# A two-helix minibinder on a DUF6879 protein: reading the interface one substitution at a time

The target is a DUF6879 domain-containing protein from Pseudonocardiaceae, a family of actinobacteria; the sequence used may be one domain of it. DUF marks a domain of unknown function.

Target sequence: MGSVLSDEEFGALFDTVRHSARRLENRNRYEVPSERAREQLFLAGRLTEEHTRSDRVEWERTVHDAVARGVRFERVRVVPGQLMGYQRFLLYQARFNVEYGEDVRYLLRDRACDLDLPDHDFWVFDSTTLLLMPFSADDRLLGCEVVTDPELVTRHEQWIDLAMTHATPYRAYLAEDPARESPPVGAV

The binder is a 63-residue minibinder whose contacts come from two helices.

Starting binder sequence: MSRREREEADALIWLLIRIVGVFLGKAIRYFRAGDKENFDITLEKFEKSTEKLIEQIERRRRS

The predicted pose of the binder on its target:
Amino acid sequence: MGSVLSDEEFGALFDTVRHSARRLENRNRYEVPSERAREQLFLAGRLTEEHTRSDRVEWERTVHDAVARGVRFERVRVVPGQLMGYQRFLLYQARFNVEYGEDVRYLLRDRACDLDLPDHDFWVFDSTTLLLMPFSADDRLLGCEVVTDPELVTRHEQWIDLAMTHATPYRAYLAEDPARESPPVGAV
Amino acid sequence: MSRREREEADALIWLLIRIVGVFLGKAIRYFRAGDKENFDITLEKFEKSTEKLIEQIERRRRS
Repeated sequence: MGSVLSDEEFGALFDTVRHSARRLENRNRYEVPSERAREQLFLAGRLTEEHTRSDRVEWERTVHDAVARGVRFERVRVVPGQLMGYQRFLLYQARFNVEYGEDVRYLLRDRACDLDLPDHDFWVFDSTTLLLMPFSADDRLLGCEVVTDPELVTRHEQWIDLAMTHATPYRAYLAEDPARESPPVGAV
Repeated sequence: MSRREREEADALIWLLIRIVGVFLGKAIRYFRAGDKENFDITLEKFEKSTEKLIEQIERRRRS
């Protein structure tokens, strides 16, 4: 019981981080109701940078402040070989994550499988705190479980290290195919 | 409770202390700014996180 965080407590953790915040994203989709309108605008070719920044002010401030404290923000996204509209939307937004100091990298799903990386989502904070992030079948976050067991934390850190080593950094990933951050042709 | 289990419990308590501190700090800033609405919202978050911290401290003491 007391190991499951509310959404507000989860958000507050990022203000406490002193050294690192490291994320593995394994799902093809995350249902976040507050993002739905932006995704629809993106797919229609109508999403602007101003709208994207205005909706994400709190997160961007959090990352900016943490990076100013010396925190390393790392995020590996496991993706299919051909991005779907949703993942292209996330890539469009990733420019802002990177501008505020996140190290965002992309790893092909087949490669992640070959490396035996786990298929669950998590954050590791400061090499001491693991947040497990279970999702429902319809892609909604069910809550975050705090794990401080050093063996589990170390195992997840090793997985993030492996993922980071094999993942393509954001700029290189975008340079391979700049159209990746635009809506798919014929999307409606 | 084993030494490892006590260390894990203490690590969780320490994490919750820090979370409570974040909400306390935000509440102070909103109060200073005269932002009553956000002060009230943040104070509720502070209260809820403090209750969770107390529960964990009580469990640690009972073990």

No experiment stands behind what follows: the structures and the binding effects are all computational predictions.

The site on the target has three parts. One is a helix with acidic residues (Glu8, Glu9, Asp15) and small or apolar ones (Ala12, Leu13). Next comes the strand Ser3 to Leu5, and then the stretch from Val146 to Asp149, which runs from strand into loop. In the starting model, the binder's first helix sets Leu12, Leu15, Ile19, Val22 and Phe23 against this surface, with Arg4 and Lys26 pairing with acids. The second helix adds Lys45, Ser49 and Lys52 near the target's Glu8 and Glu9.

Each mutant below is compared with the template, meaning the best design so far.

## Isoleucine in place of Glu8

This substitution is predicted to be deleterious, so the starting design remains the template. Glu8 is on the binder's first helix, beside the target's 148–149 loop. Its backbone hydrogen-bonds to Thr148, and its side chain lies against Asp149, a like charge. Isoleucine keeps the backbone bond, still touches Asp149 and adds Pro150. Relieving the charge clash does not pay here, perhaps because an apolar side chain offers this polar loop no hydrogen bond.

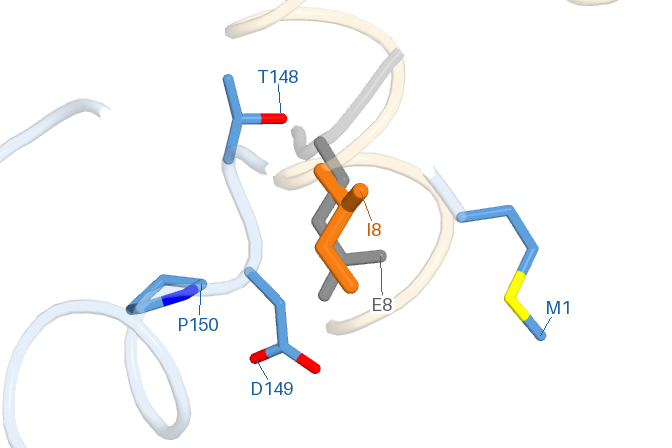
Isoleucine in place of the binder's Glu8, old side chain gray and new one orange, with the target's Met1, Thr148, Asp149 and Pro150 in blue. Each close-up shows one of several predicted models, with close polar atoms joined by dashes; the text follows the consensus of the predictions, so the two can differ.

## Leucine in place of Arg18

The predicted effect is positive, and this mutant becomes the new template. Arg18, midway along the first helix, rests on the target's Thr16, and so does Leu18. Elsewhere, Arg4 swaps its salt bridge with Asp149 for plain packing, and Ile19 gains contact with Ala12. A likely reason is that Arg18 has no acidic partner in the model, so an uncharged side chain makes the same contact without burying a charge.

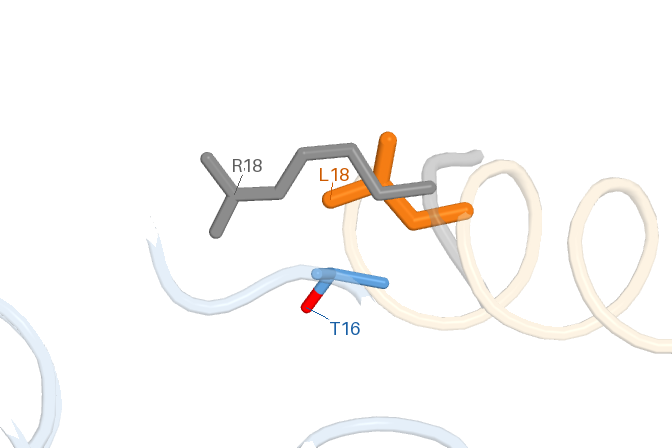
Leucine in place of the binder's Arg18, shown with the target's Thr16.

## Arginine in place of Leu12

Here the predicted effect is strongly negative, and the Leu18 template stands. Leu12 is on the first helix, packed on the target's Ser3. Arg12 still reaches Ser3, but Arg4 loses its packing on Asp149 and Leu15 loses Leu13. The probable problem is a positive charge placed in a largely apolar part of the interface, with no acid listed as its partner.

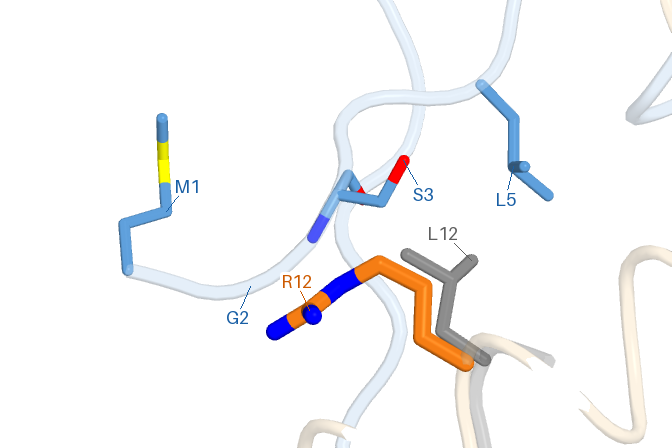
Arginine in place of the binder's Leu12, with the target's Met1, Gly2, Ser3 and Leu5.

## Glutamine in place of Glu8

This one is predicted to be neutral, and the template is unchanged. In the current template, Glu8 packs on Val147 and Thr148, and its side chain hydrogen-bonds to Thr148 and to the backbone of Thr148 and Asp149. Gln8 keeps the bonds to Thr148, trades the Asp149 backbone for that of Val146, and still packs on Val147. Arg4 also regains its salt bridge with Asp149. Glutamine is about the same size and still polar, which fits the even result: the negative charge itself seems to matter little.

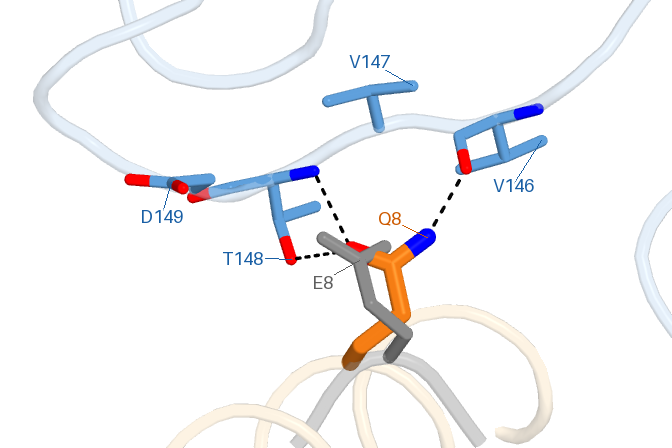
Glutamine in place of the binder's Glu8, with the target's Val146, Val147, Thr148 and Asp149.

## Glutamate in place of Leu12

Glutamate at this position is predicted to be strongly deleterious, so the template stays. Glu12 packs on Ser3 as leucine does, and even adds a hydrogen bond to it. Against that, Arg4 loses its packing on Asp149, Leu15 loses Leu13 and Ile19 loses Ala12, while the binder's Glu8 again sits close to the like charge of Asp149. With arginine failing in the model too, the sign of the charge looks less important than having one at all.

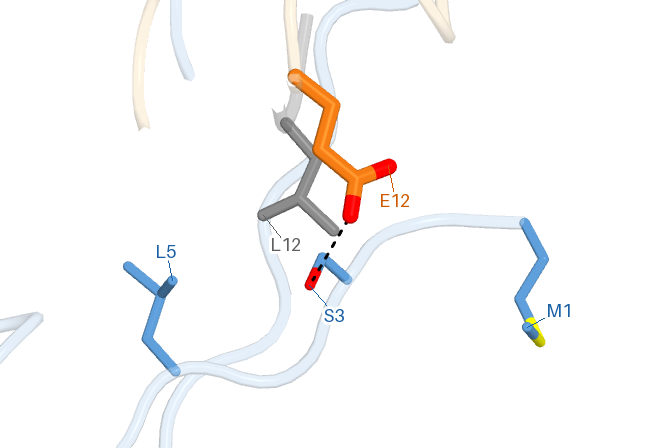
Glutamate in place of the binder's Leu12, with the target's Met1, Ser3 and Leu5.

## Arginine in place of Ile19

The predicted effect is strongly negative; the template is kept. Ile19 is a central residue of the first helix, touching the target's Leu5, Glu9, Ala12 and Leu13. With Arg19 the model no longer settles on a trustworthy complex, so there are no new contacts to read. A long, charged side chain is presumably a poor replacement for isoleucine among mostly apolar neighbors, even with Glu9 nearby.

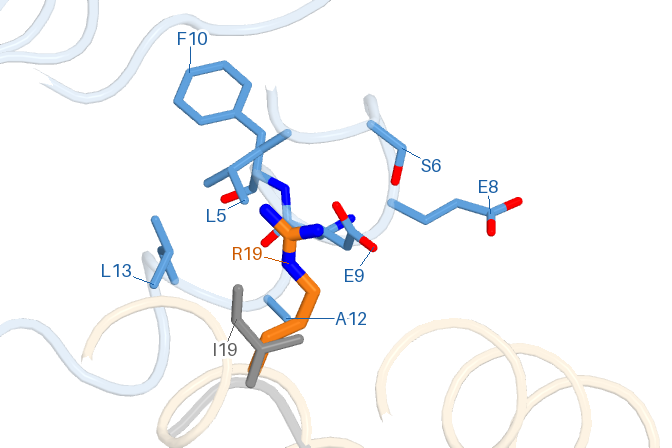
Arginine in place of the binder's Ile19, laid onto the earlier design's pose, with the target's Leu5, Ser6, Glu8, Glu9, Phe10, Ala12 and Leu13.

## Leucine in place of Gln56

This substitution is predicted to be neutral and is not carried forward. Gln56, on the second helix, only grazes the target's Ser3, and Leu56 makes no lasting contact at all. Little is lost because little was there, which suggests that this position lies at the margin of the interface.

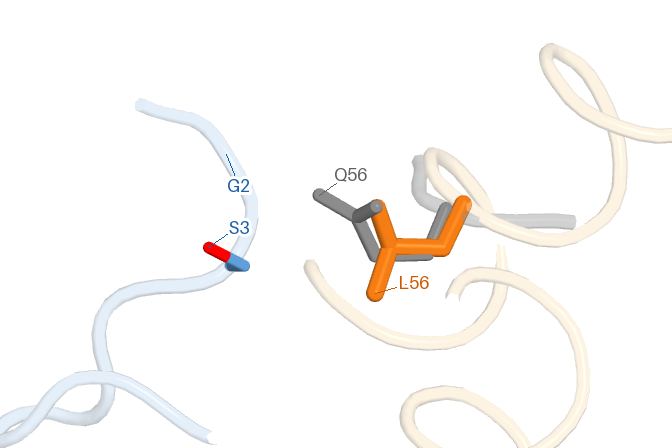
Leucine in place of the binder's Gln56, with the target's Gly2 and Ser3.

## Methionine in place of Ile19

Methionine is predicted to be strongly deleterious, and the template remains. The isoleucine it replaces packs on Leu5, Glu9, Ala12 and Leu13; with Met19, the complex again cannot be modelled reliably. Methionine is uncharged and apolar, so charge cannot be the whole story at this position. The side chain's shape may count as well, though without a dependable model that is only a guess.

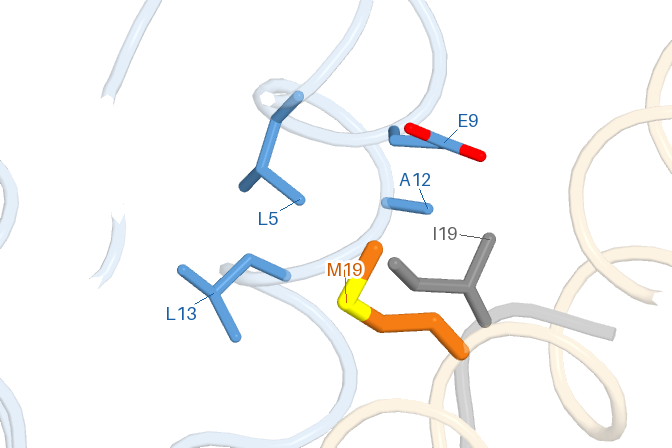
Methionine in place of the binder's Ile19, with the target's Leu5, Glu9, Ala12 and Leu13.

## Arginine in place of Lys52

The predicted effect is neutral, and the template does not change. Lys52, on the second helix, forms a salt bridge with the target's Glu9, packs on it, and hydrogen-bonds to the backbone of Val4. Arg52 reproduces all three contacts, and the binder's Tyr30 gains a hydrogen bond to Glu58. The two side chains share a positive charge, which is probably why they are interchangeable here.

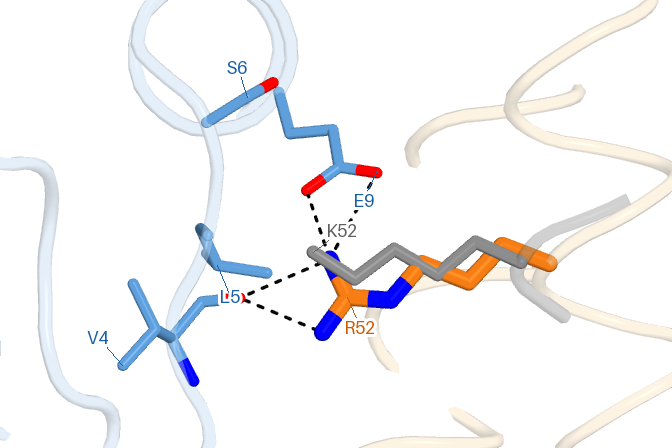
Arginine in place of the binder's Lys52, with the target's Val4, Leu5, Ser6 and Glu9.

## Phenylalanine in place of Leu16

This mutant is predicted to be deleterious, so the template holds. Leu16, on the first helix, has only slight contact with Leu5 and Glu9. Phe16 packs on Ser3 and Leu5, and around it Arg4 regains its salt bridge with Asp149, Leu12 reaches Val146 and Leu15 reaches Thr129. The losses are Arg4's packing on Asp149 and Ile19's contact with Ala12. On contacts alone this looks like a gain, so they do not explain the result.

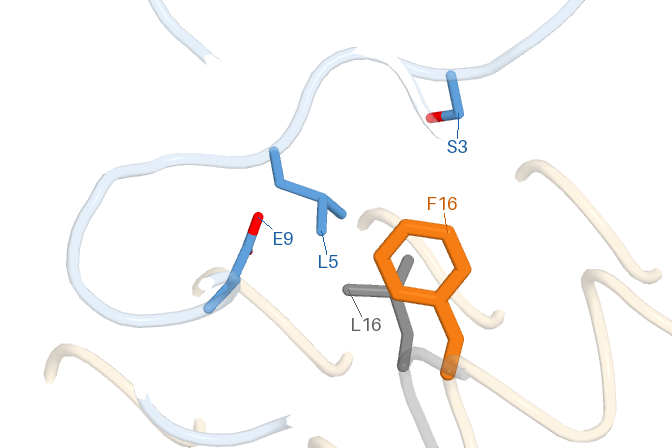
Phenylalanine in place of the binder's Leu16, with the target's Ser3, Leu5 and Glu9.

## Glutamine in place of Ser49

The predicted effect is negative, and the template stays. Ser49, on the second helix, lightly touches Glu9. Gln49 packs on Glu9 and hydrogen-bonds to it, while Lys45 gains a salt bridge with the target's Glu8. In exchange, Lys52 loses its hydrogen bond to the backbone of Val4. The larger side chain may be crowding Lys52, which works on the same glutamate.

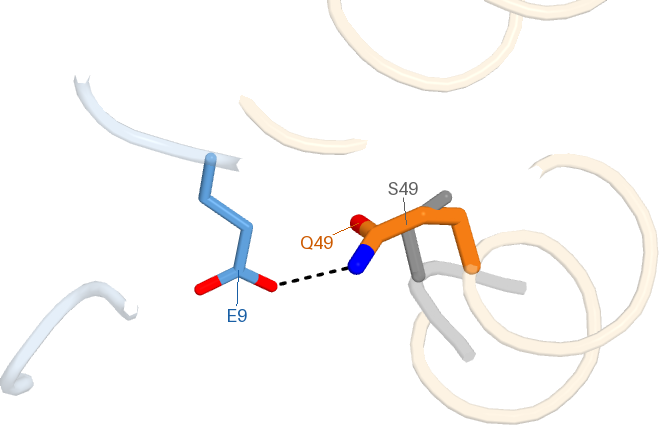
Glutamine in place of the binder's Ser49, with the target's Glu9.

## Leucine in place of Val22

Although it is a small change, this substitution is predicted to be strongly deleterious, and the template is kept. Val22, on the first helix, packs on Ala12 and Asp15, and Leu22 touches the same two residues. Phe23 gains packing on Glu9 and Ser49 a hydrogen bond to it, but Lys26 loses its salt bridge with Asp15. The extra bulk may be what costs that bridge; whether this accounts for so large a drop is unclear.

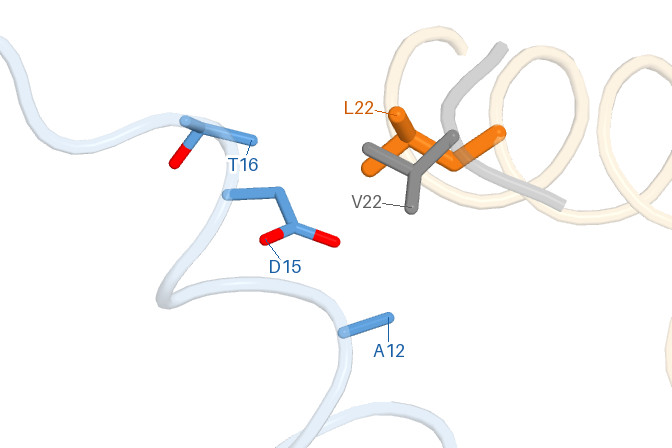
Leucine in place of the binder's Val22, with the target's Ala12, Asp15 and Thr16.

## Phenylalanine in place of Leu12

The predicted effect is positive, and this mutant becomes the template, now carrying both Leu18 and Phe12. Leu12 packs only on Ser3, whereas Phe12 spreads over Ser3, Val4, Leu5 and Val146. Arg4 regains its salt bridge with Asp149 and Phe23 adds Glu9, while Ile19 gives up Ala12. A large aromatic side chain probably suits this spot because it covers more of the apolar surface than leucine can.

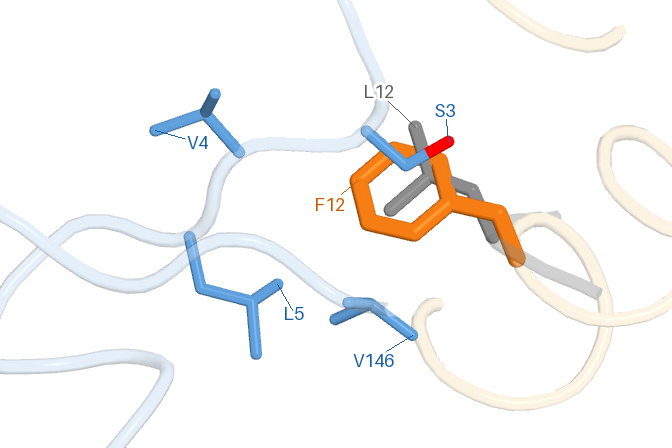
Phenylalanine in place of the binder's Leu12, with the target's Ser3, Val4, Leu5 and Val146.

## Glutamate in place of Lys52

This charge reversal is predicted to be strongly deleterious, leaving the template as it is. Lys52 holds Glu9 through a salt bridge and bonds to the backbone of Val4. With Glu52, no reliable complex emerges from the model. The simplest reading is repulsion, since a negative side chain would now face the target's negative Glu9.

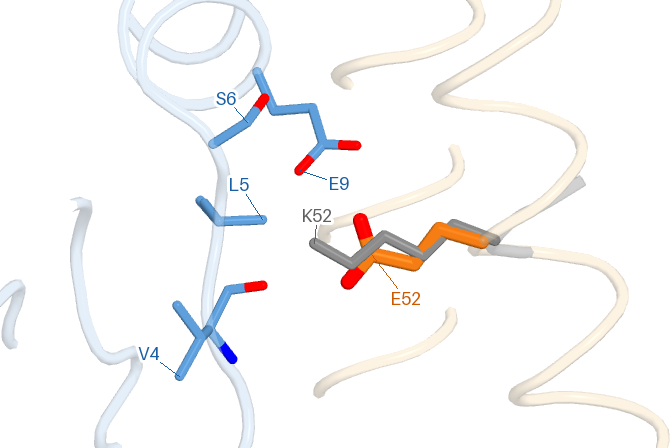
Glutamate in place of the binder's Lys52, laid onto the earlier design's pose, with the target's Val4, Leu5, Ser6 and Glu9.

## Alanine in place of Phe12

The predicted effect is strongly negative, and Phe12 stays in the template. Ala12 keeps only a faint touch on Ser3, giving up Val4, Leu5 and Val146. The binder's Glu8 also loses its hydrogen bonds and packing at Thr148. Alanine is apolar but small, so being uncharged is evidently not enough here: the side chain presumably has to fill space too.

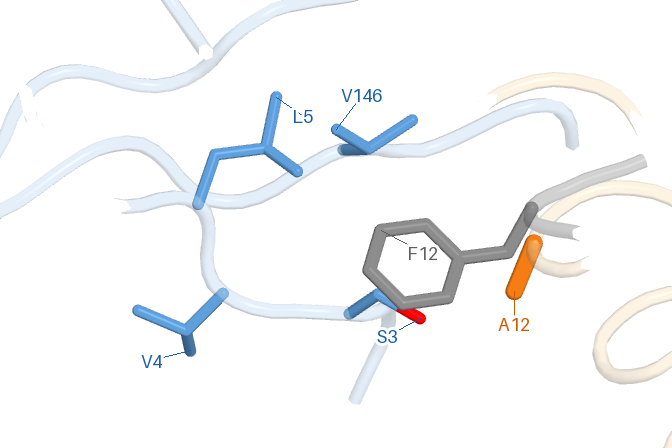
Alanine in place of the binder's Phe12, with the target's Ser3, Val4, Leu5 and Val146.

## Phenylalanine in place of Leu16, now beside Phe12

Repeated on the newer template, this substitution is predicted to be strongly deleterious and is not kept. Leu16 grazes Leu5, and Phe16 packs on it properly. Meanwhile Glu8 loses its hydrogen bonds and packing at Thr148. The added bulk may disturb the fit nearby, but the contacts do not show how.

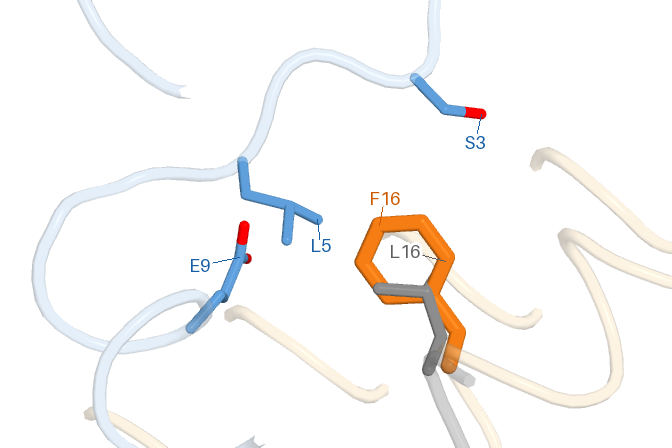
Phenylalanine in place of the binder's Leu16 on the Phe12 template, with the target's Ser3, Leu5 and Glu9.

## The best design

The overall best is the template with Leu18 and Phe12, predicted to be far better than the starting design.

Final binder sequence: MSRREREEADAFIWLLILIVGVFLGKAIRYFRAGDKENFDITLEKFEKSTEKLIEQIERRRRS

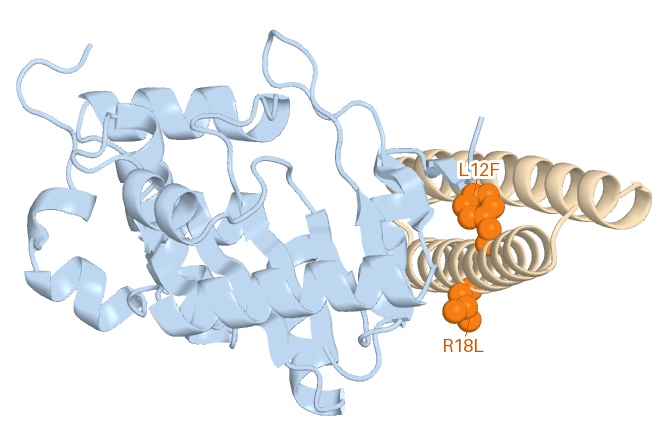
The whole final complex, target pale blue and binder pale orange, with the side chains that differ from the start as orange spheres.

## What this target wants from a binder

The predictions favor a first helix with an apolar face. Position 12 carries much of it and calls for a large, uncharged side chain: phenylalanine beats leucine, while alanine, arginine and glutamate all fall far behind. Position 19 favors isoleucine over both arginine and methionine, and position 22 favors valine over leucine. At position 18, leucine is preferred to an unpartnered arginine.

Charge helps where an acid is waiting. Position 52 needs a positive side chain for Glu9, and lysine or arginine serves equally well. Arg4 near Asp149 and Lys26 near Asp15 look useful for the same reason, though neither is tested directly. Position 8, facing Thr148, favors a polar side chain that can hydrogen-bond, either glutamate or glutamine.

The things to avoid are charges at positions 12 and 19, a negative charge at 52, and added bulk at 16, 22 and 49. Those last three mutants keep or gain direct contacts and still score as worse in the predictions, so a new contact is not a benefit in itself. Position 56 appears to matter little.